# Fitting a minibinder to a helical patch on TsaB

A tryptophan stands out on one helical face of TsaB, its broad ring set among alanines and leucines, with an arginine farther along the same helix. This protein, the dimerization subunit of the tRNA threonylcarbamoyltransferase complex from the Patescibacteria group, is the target for a 63-residue minibinder.

Target sequence: MILFINTSQTDLIQLKLIKNDEVVGQLESREEYKQSELLLGMIDKIIKNQRLKIKDLKLVAIVSGPGAFSALRLGVATANALAWSLKIPIIEVKTSEAEDDETLLKALKEKVFNHQSSSNNHQSSVIIPKYGKEPNITESKK

Starting binder: SREEELRAAAKAAKEFIKKYPDDEEANDAFIGNLAWVIAGGEDLEVILKIKEELREKVKEEMQ

The two are predicted to dock like this:
Amino acid sequence: MILFINTSQTDLIQLKLIKNDEVVGQLESREEYKQSELLLGMIDKIIKNQRLKIKDLKLVAIVSGPGAFSALRLGVATANALAWSLKIPIIEVKTSEAEDDETLLKALKEKVFNHQSSSNNHQSSVIIPKYGKEPNITESKK
Amino acid sequence: SREEELRAAAKAAKEFIKKYPDDEEANDAFIGNLAWVIAGGEDLEVILKIKEELREKVKEEMQ
Repeated sequence: MILFINTSQTDLIQLKLIKNDEVVGQLESREEYKQSELLLGMIDKIIKNQRLKIKDLKLVAIVSGPGAFSALRLGVATANALAWSLKIPIIEVKTSEAEDDETLLKALKEKVFNHQSSSNNHQSSVIIPKYGKEPNITESKK
Repeated sequence: SREEELRAAAKAAKEFIKKYPDDEEANDAFIGNLAWVIAGGEDLEVILKIKEELREKVKEEMQ
């Protein structure tokens, strides 16, 4: 079971559970005000809605960007904590790869295959968020 | 044991905080999700209690 997390916009929490290359559950919130407060409860809810336990998760997929830093950082922090504590892999997904289920499932299938094939995965336990339009400090240098 | 889980989680939280030392909201989200896993399916009240215990252990680890 894969848990997919997307917090790439300031009002978005999008969760999906993926089994056997199919989305089997999803939850979404569009509340700009409360991402950090809602995210944990929504994860708990999507797991319980499928009558699963947290240990049934085998991989976390996290949208790492592009997107708003203020939003992405919460999803990334969540995904890193889950992957670390459950001792499961974490995989990055680009915002463009998360536009619809077909694109997402195709991207995940490829990324899971590459992860399993790697014999020297020295990847950091922490994923760094990518900004779609990185804050342009040079434009504000004045 | 719960104590061993909390100690290990506090060390992991320390490592995450070192990457984003000024991002209190992201650090809080990280700690909260560790507490959720440690709680093992308990209700929100138990999760929040474990989160507070973990937060104290992180402070000890960061000293």

Every structure and every effect on binding described here comes from computation, and none has been measured.

In the starting model, the binder's second helix makes most of the contacts. Its Phe30, Leu34 and Val37 lie along the target stretch from Ala77 to Leu86, which includes that tryptophan, Trp84. The binder's Asn33 and Trp36 form hydrogen bonds with target Thr78 and Asp44, respectively, while its Asp23 and Glu25 pair with target Arg73. Each step mutates the baseline, meaning the best design so far.

1. Asn33Leu, in the binder's second helix, scores below the starting design. Asparagine rests against target Thr78 and forms a hydrogen bond with it, which leucine's side chain cannot do. The mutant has no reliable modelled position on the target, so it is unclear whether polarity or shape is responsible.

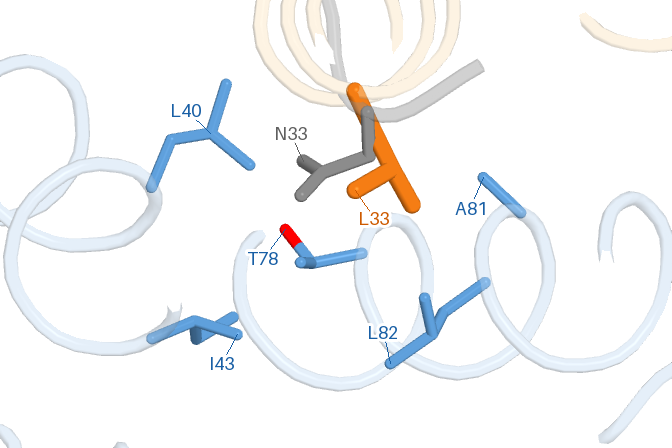
Asn33Leu near target Thr78 and Leu82, with the old side chain in gray, the new one in orange and target residues in blue. Only one of the repeated predictions is pictured each time, with dashes for its possible hydrogen bonds; the description keeps to bonds found in a majority of the models.

2. Trp36Tyr and Glu53Arg together are predicted to bind far better, and both enter the baseline. On the second helix, tyrosine keeps tryptophan's hydrogen bond to target Asp44 and its packing against Leu40, Ile43 and Ile54, giving up Leu82. A ring with a polar tip plausibly suits this greasy patch with an acid beside it. Elsewhere, binder Tyr20 leaves target Pro129, and binder Val37 leaves Ile54. Position 53, on the third helix, makes no lasting target contact before or after, but neither mutation is tested alone, so the gain belongs to the pair.

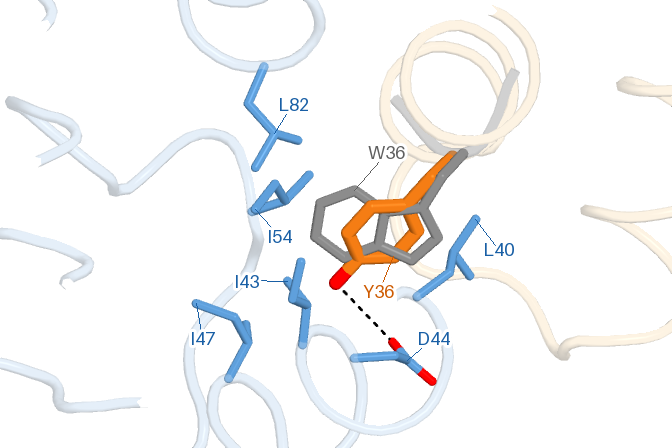
Trp36Tyr among target Leu40, Ile43, Asp44 and Ile54.

3. With Leu34Pro, the design scores far below the baseline. The binder's leucine lies against target Ala81 and Trp84, whereas the proline variant cannot be placed with confidence. Proline lacks the backbone NH that a helix uses for hydrogen bonding, so it probably distorts the main contact helix as well as removing a hydrophobic contact.

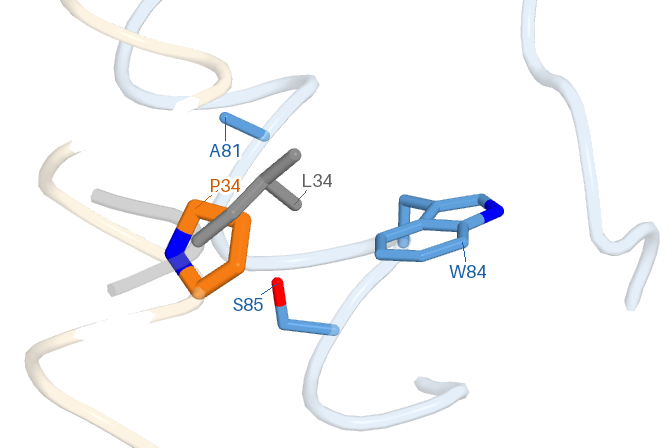
Leu34Pro beside target Ala81, Trp84 and Ser85.

4. Asn33Trp is predicted to bind far worse. Tryptophan retains the hydrogen bond to target Thr78 and the contacts that asparagine now has with Thr78 and Leu82, and it also reaches Leu39, Leu40 and Ile43. Touching more of the target need not mean fitting it better: the large ring may crowd the middle of the interface.

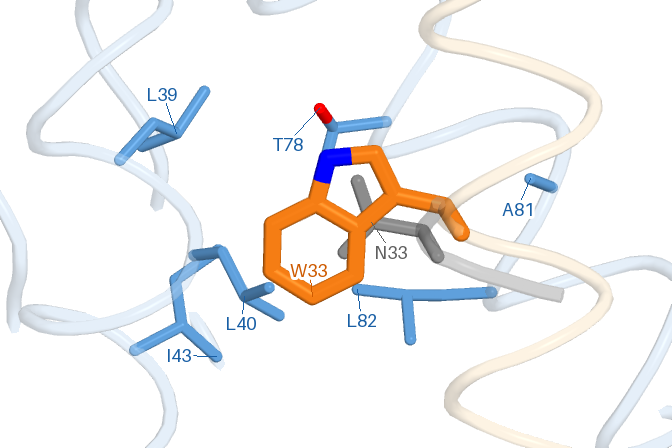
Asn33Trp with target Leu39, Leu40, Ile43, Thr78 and Leu82.

5. Asp23Gln, in the loop before the second helix, scores below the baseline. Aspartate forms a salt bridge with target Arg73, while neutral glutamine only leans against it. Binder Ala26 also comes into contact with that arginine, but the added packing apparently does not make up for the lost charge pair.

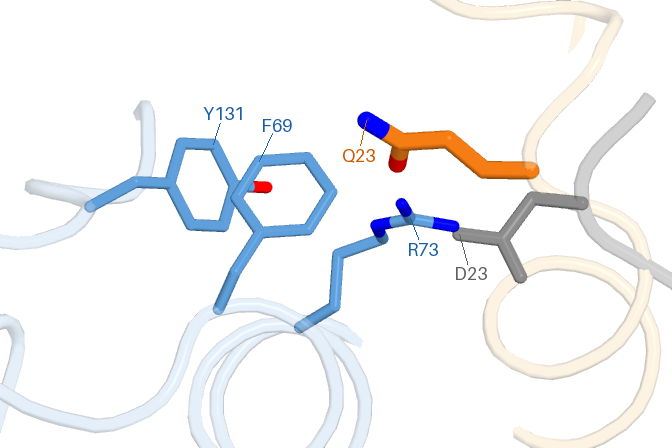
Asp23Gln near target Phe69, Arg73 and Tyr131.

6. The pair Ala26Leu and Phe30His scores far below the baseline. On the second helix, Ala26 just grazes target Arg73, Leu74 and Ala77, and Phe30 covers Ala77, Asn80 and Ala81. The double mutant yields no trustworthy arrangement. Leucine may need too much room, or histidine may be too polar for the alanine surface, and this step cannot separate the two.

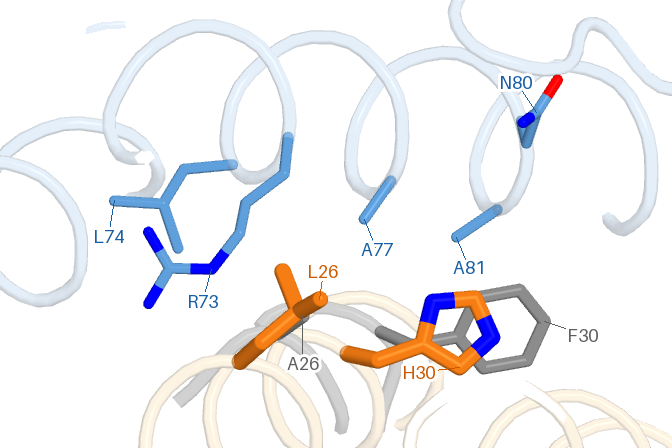
Ala26Leu and Phe30His opposite target Arg73, Leu74, Ala77, Asn80 and Ala81.

7. Val37Asn, late in the second helix, is predicted to bind much worse. Valine sits against target Ser85 and Leu86, and with asparagine the binder's placement becomes uncertain. An amide is probably a poor partner for a leucine side chain, which offers no hydrogen bonds to replace those it makes with water.

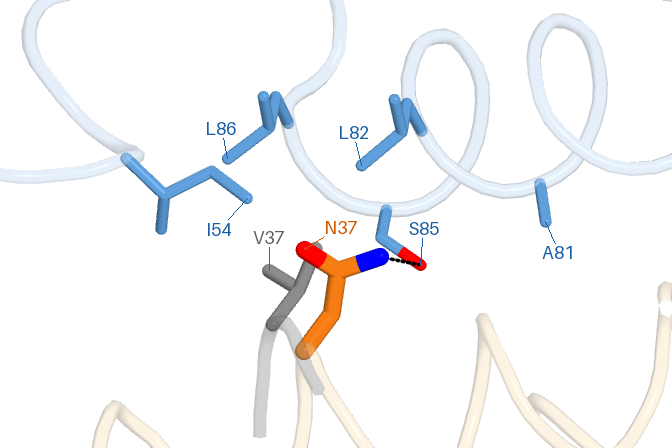
Val37Asn near target Ile54, Ser85 and Leu86.

8. Val37Leu scores far below the baseline too. The side chain stays hydrophobic, yet valine's contacts with target Ser85 and Leu86 again give way to an unreliable model. Shape seems to matter here, since leucine is longer and branches farther from the backbone.

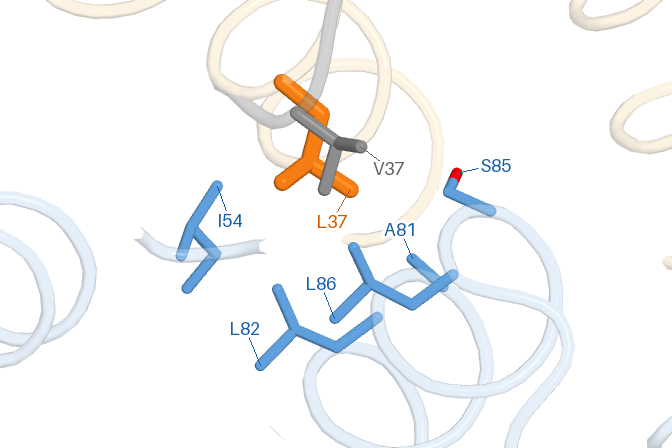
Val37Leu with target Leu82, Ser85 and Leu86.

9. Combining Leu34Arg with Asp43Trp gives a design predicted to bind far worse. It has no dependable bound position. Arginine puts a charge where leucine met target Ala81 and Trp84, which makes it the likelier cause, as the binder's loop residue Asp43 has no persistent target contact. Still, an effect of the tryptophan cannot be excluded.

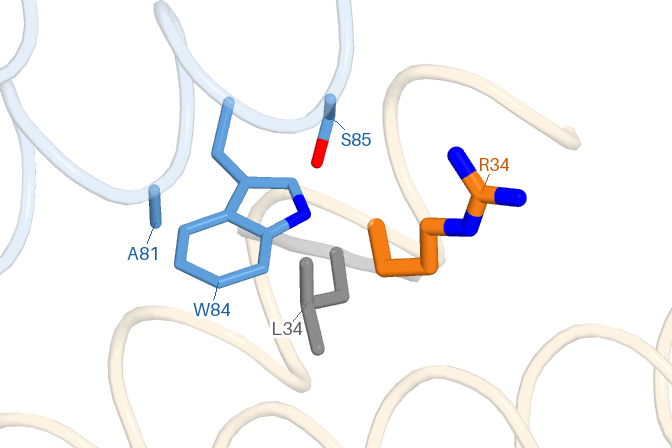
Leu34Arg beside target Ala81, Trp84 and Ser85.

10. Val37Ser scores below the baseline, though less severely than asparagine or leucine at this position. Serine still touches target Leu86 but loses Ser85. A small side chain appears to fit the space while supplying less nonpolar surface than valine.

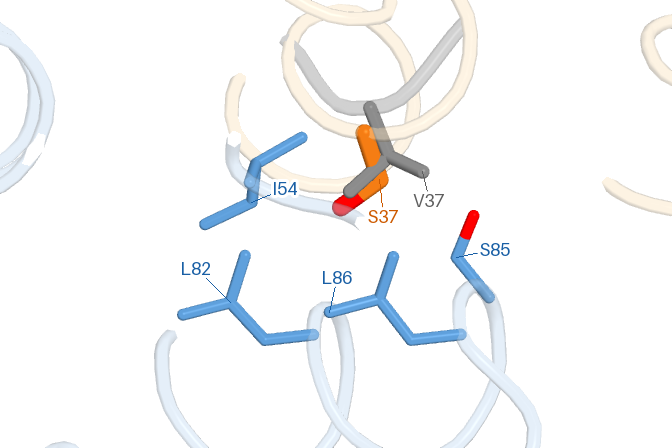
Val37Ser near target Ile54, Leu82, Ser85 and Leu86.

11. Asn27Gln, on the second helix, is predicted to bind better and joins the baseline. Neither amide holds a steady contact with the target, so the contacts do not explain the gain. One possibility is that glutamine, generally more comfortable in a helix than asparagine, steadies the segment that carries the interface.

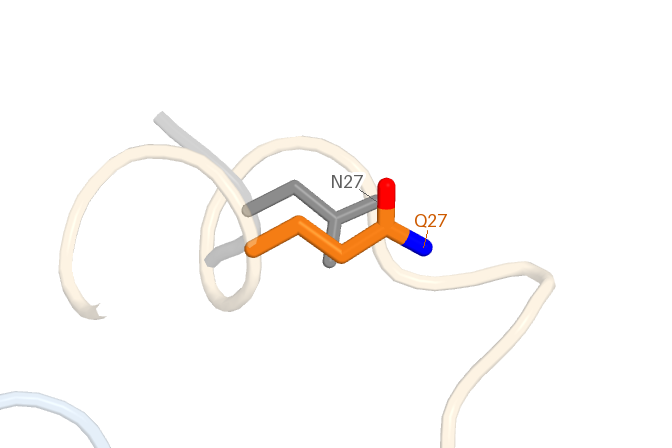
Asn27Gln on the binder, with no target residue close enough to be drawn.

12. The Val37Tyr variant scores far below the new baseline. Where valine fits against target Ser85 and Leu86, tyrosine gives no convincing complex. Its ring is probably too large for a spot that also disfavors leucine.

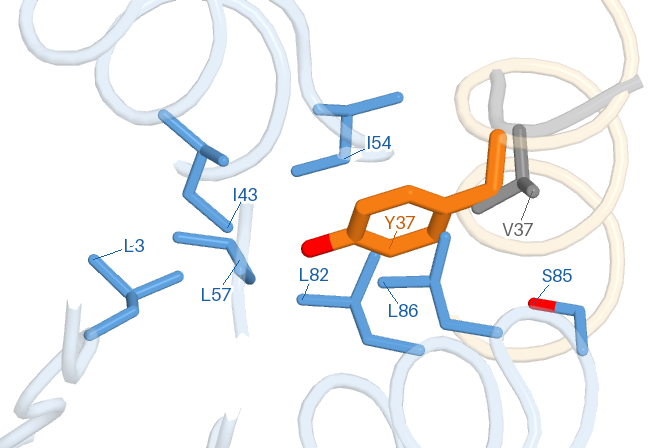
Val37Tyr, laid onto the earlier design's pose, near target Ile54, Leu82, Ser85 and Leu86.

13. Asn33Ala scores above the baseline and is carried forward. Alanine gives up the hydrogen bond to target Thr78 but still contacts Thr78 and Leu82, so that bond appears dispensable. Since leucine and tryptophan both fared worse than asparagine, the likely preference is for a small side chain that lets the helices sit close. Alanine's strong tendency to form helices may also help.

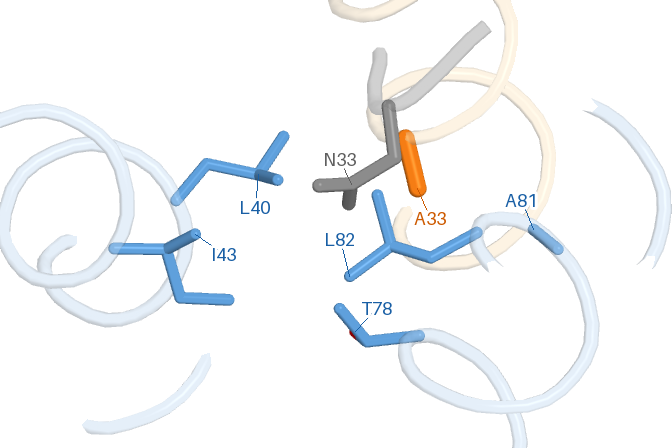
Asn33Ala facing target Thr78, Ala81 and Leu82.

14. Tyr20Trp, in the loop after the first helix, scores about level with the baseline and is not kept. Tyrosine has no stable target contact at this stage, whereas tryptophan reaches target Tyr131 and Lys133. These contacts outside the main helical patch seem to add little.

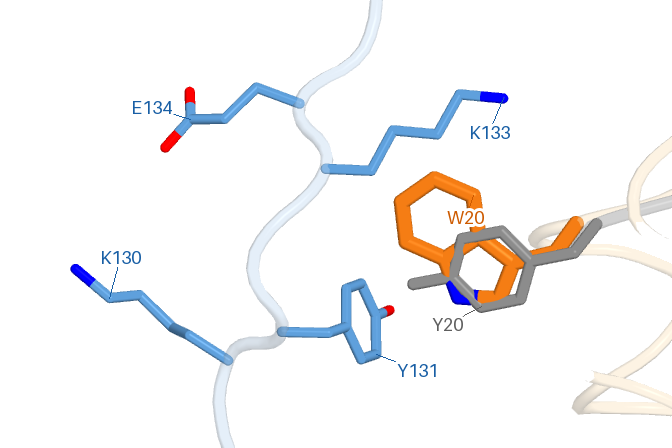
Tyr20Trp near target Lys130, Tyr131, Lys133 and Glu134.

15. Ala9Leu, on the first helix, is predicted to bind far worse. Alanine only brushes target Trp84. Leucine makes fuller contact with the ring, but binder Leu34 loses its own contact with it. The added bulk may therefore disrupt a better arrangement around the tryptophan.

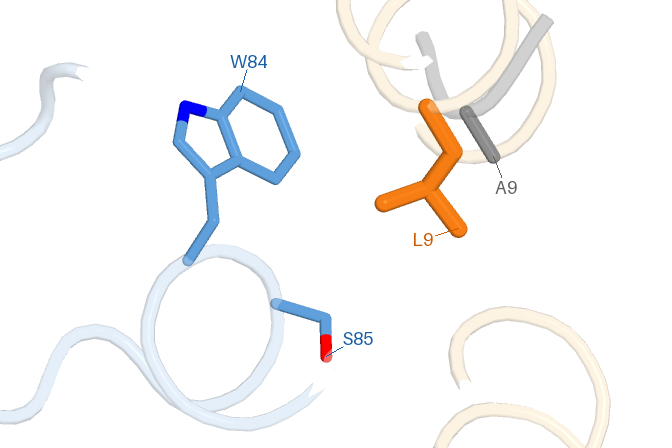
Ala9Leu beside target Trp84 and Ser85.

16. With Phe30Met, the design scores far below the baseline. Methionine keeps contact with target Ala77 and Ala81 but loses Asn80, while binder Ala26 picks up target Arg73 and binder Val37 picks up Leu82. A flat, rigid ring probably covers the shallow alanine surface better than a narrow, flexible chain does.

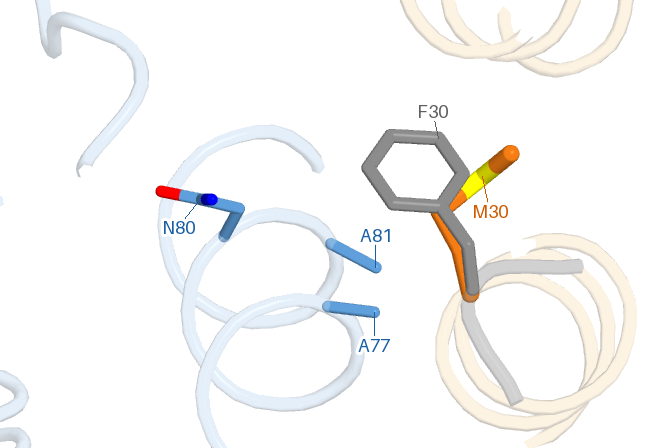
Phe30Met over target Ala77, Asn80 and Ala81.

17. Lys19Met, at the end of the first helix, leaves predicted binding essentially unchanged, so lysine stays. Methionine finds target Ile128, where lysine had no regular partner. As at position 20, an extra peripheral contact brings no clear benefit.

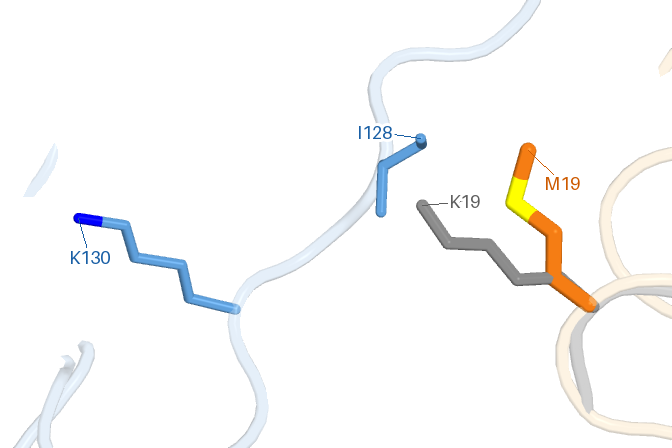
Lys19Met near target Ile128 and Lys130.

18. Glu25Gln, early in the second helix, scores about the same as the baseline and is not adopted. Glutamate touches target Ser36, Arg73 and Leu74, with a hydrogen bond to the serine and a salt bridge to the arginine. Glutamine has only a hydrogen bond to Arg73. The contacts alone do not explain the tie, though binder Asp23 may be enough to balance the arginine's charge.

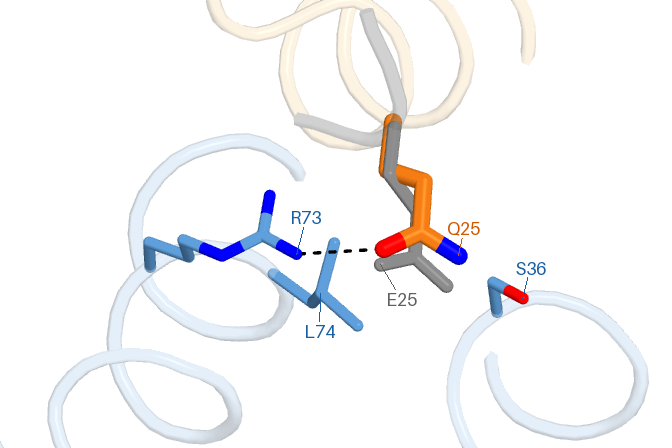
Glu25Gln with target Ser36, Arg73 and Leu74.

The best design overall is the one from step 13. It carries Asn27Gln, Asn33Ala, Trp36Tyr and Glu53Arg, has a confidently modelled interface, and is predicted to bind far better than the starting binder.

Final binder: SREEELRAAAKAAKEFIKKYPDDEEAQDAFIGALAYVIAGGEDLEVILKIKERLREKVKEEMQ

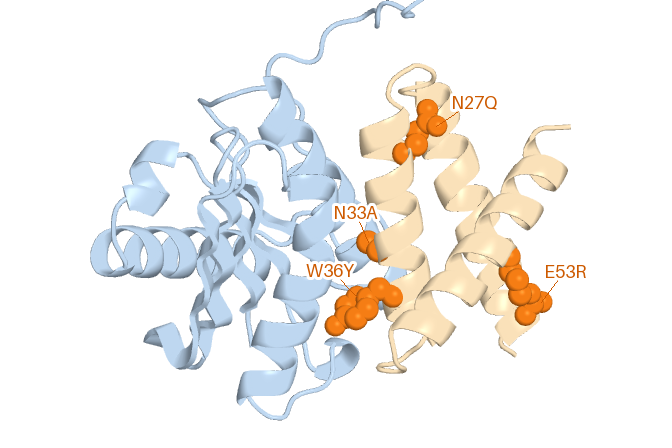
The whole final complex, with the target in pale blue, the binder in pale orange and the side chains that differ from the start as orange spheres.

Against this face of TsaB, the predictions favor an unbroken binder helix with closely sized side chains. They prefer phenylalanine at position 30 over target Ala77, Asn80 and Ala81, a small alanine at 33 against Thr78 and Leu82, leucine at 34 beside Trp84, and compact valine at 37 against Ser85 and Leu86. Tyrosine at 36, which bonds to target Asp44, is favored in combination with arginine at 53, and glutamine at 27 helps without a steady target contact. Near target Arg73, the acid at binder position 23 seems to matter more than the one at 25.

The predictions argue against bulky residues at binder positions 9, 33 and 37, polar replacements for Val37, a flexible chain in place of the Phe30 ring, and proline or, less certainly, a charge at 34. Reaching toward the target's C-terminal stretch from positions 19 and 20 makes little difference. On this patch, a close fit is predicted to count for more than additional contacts.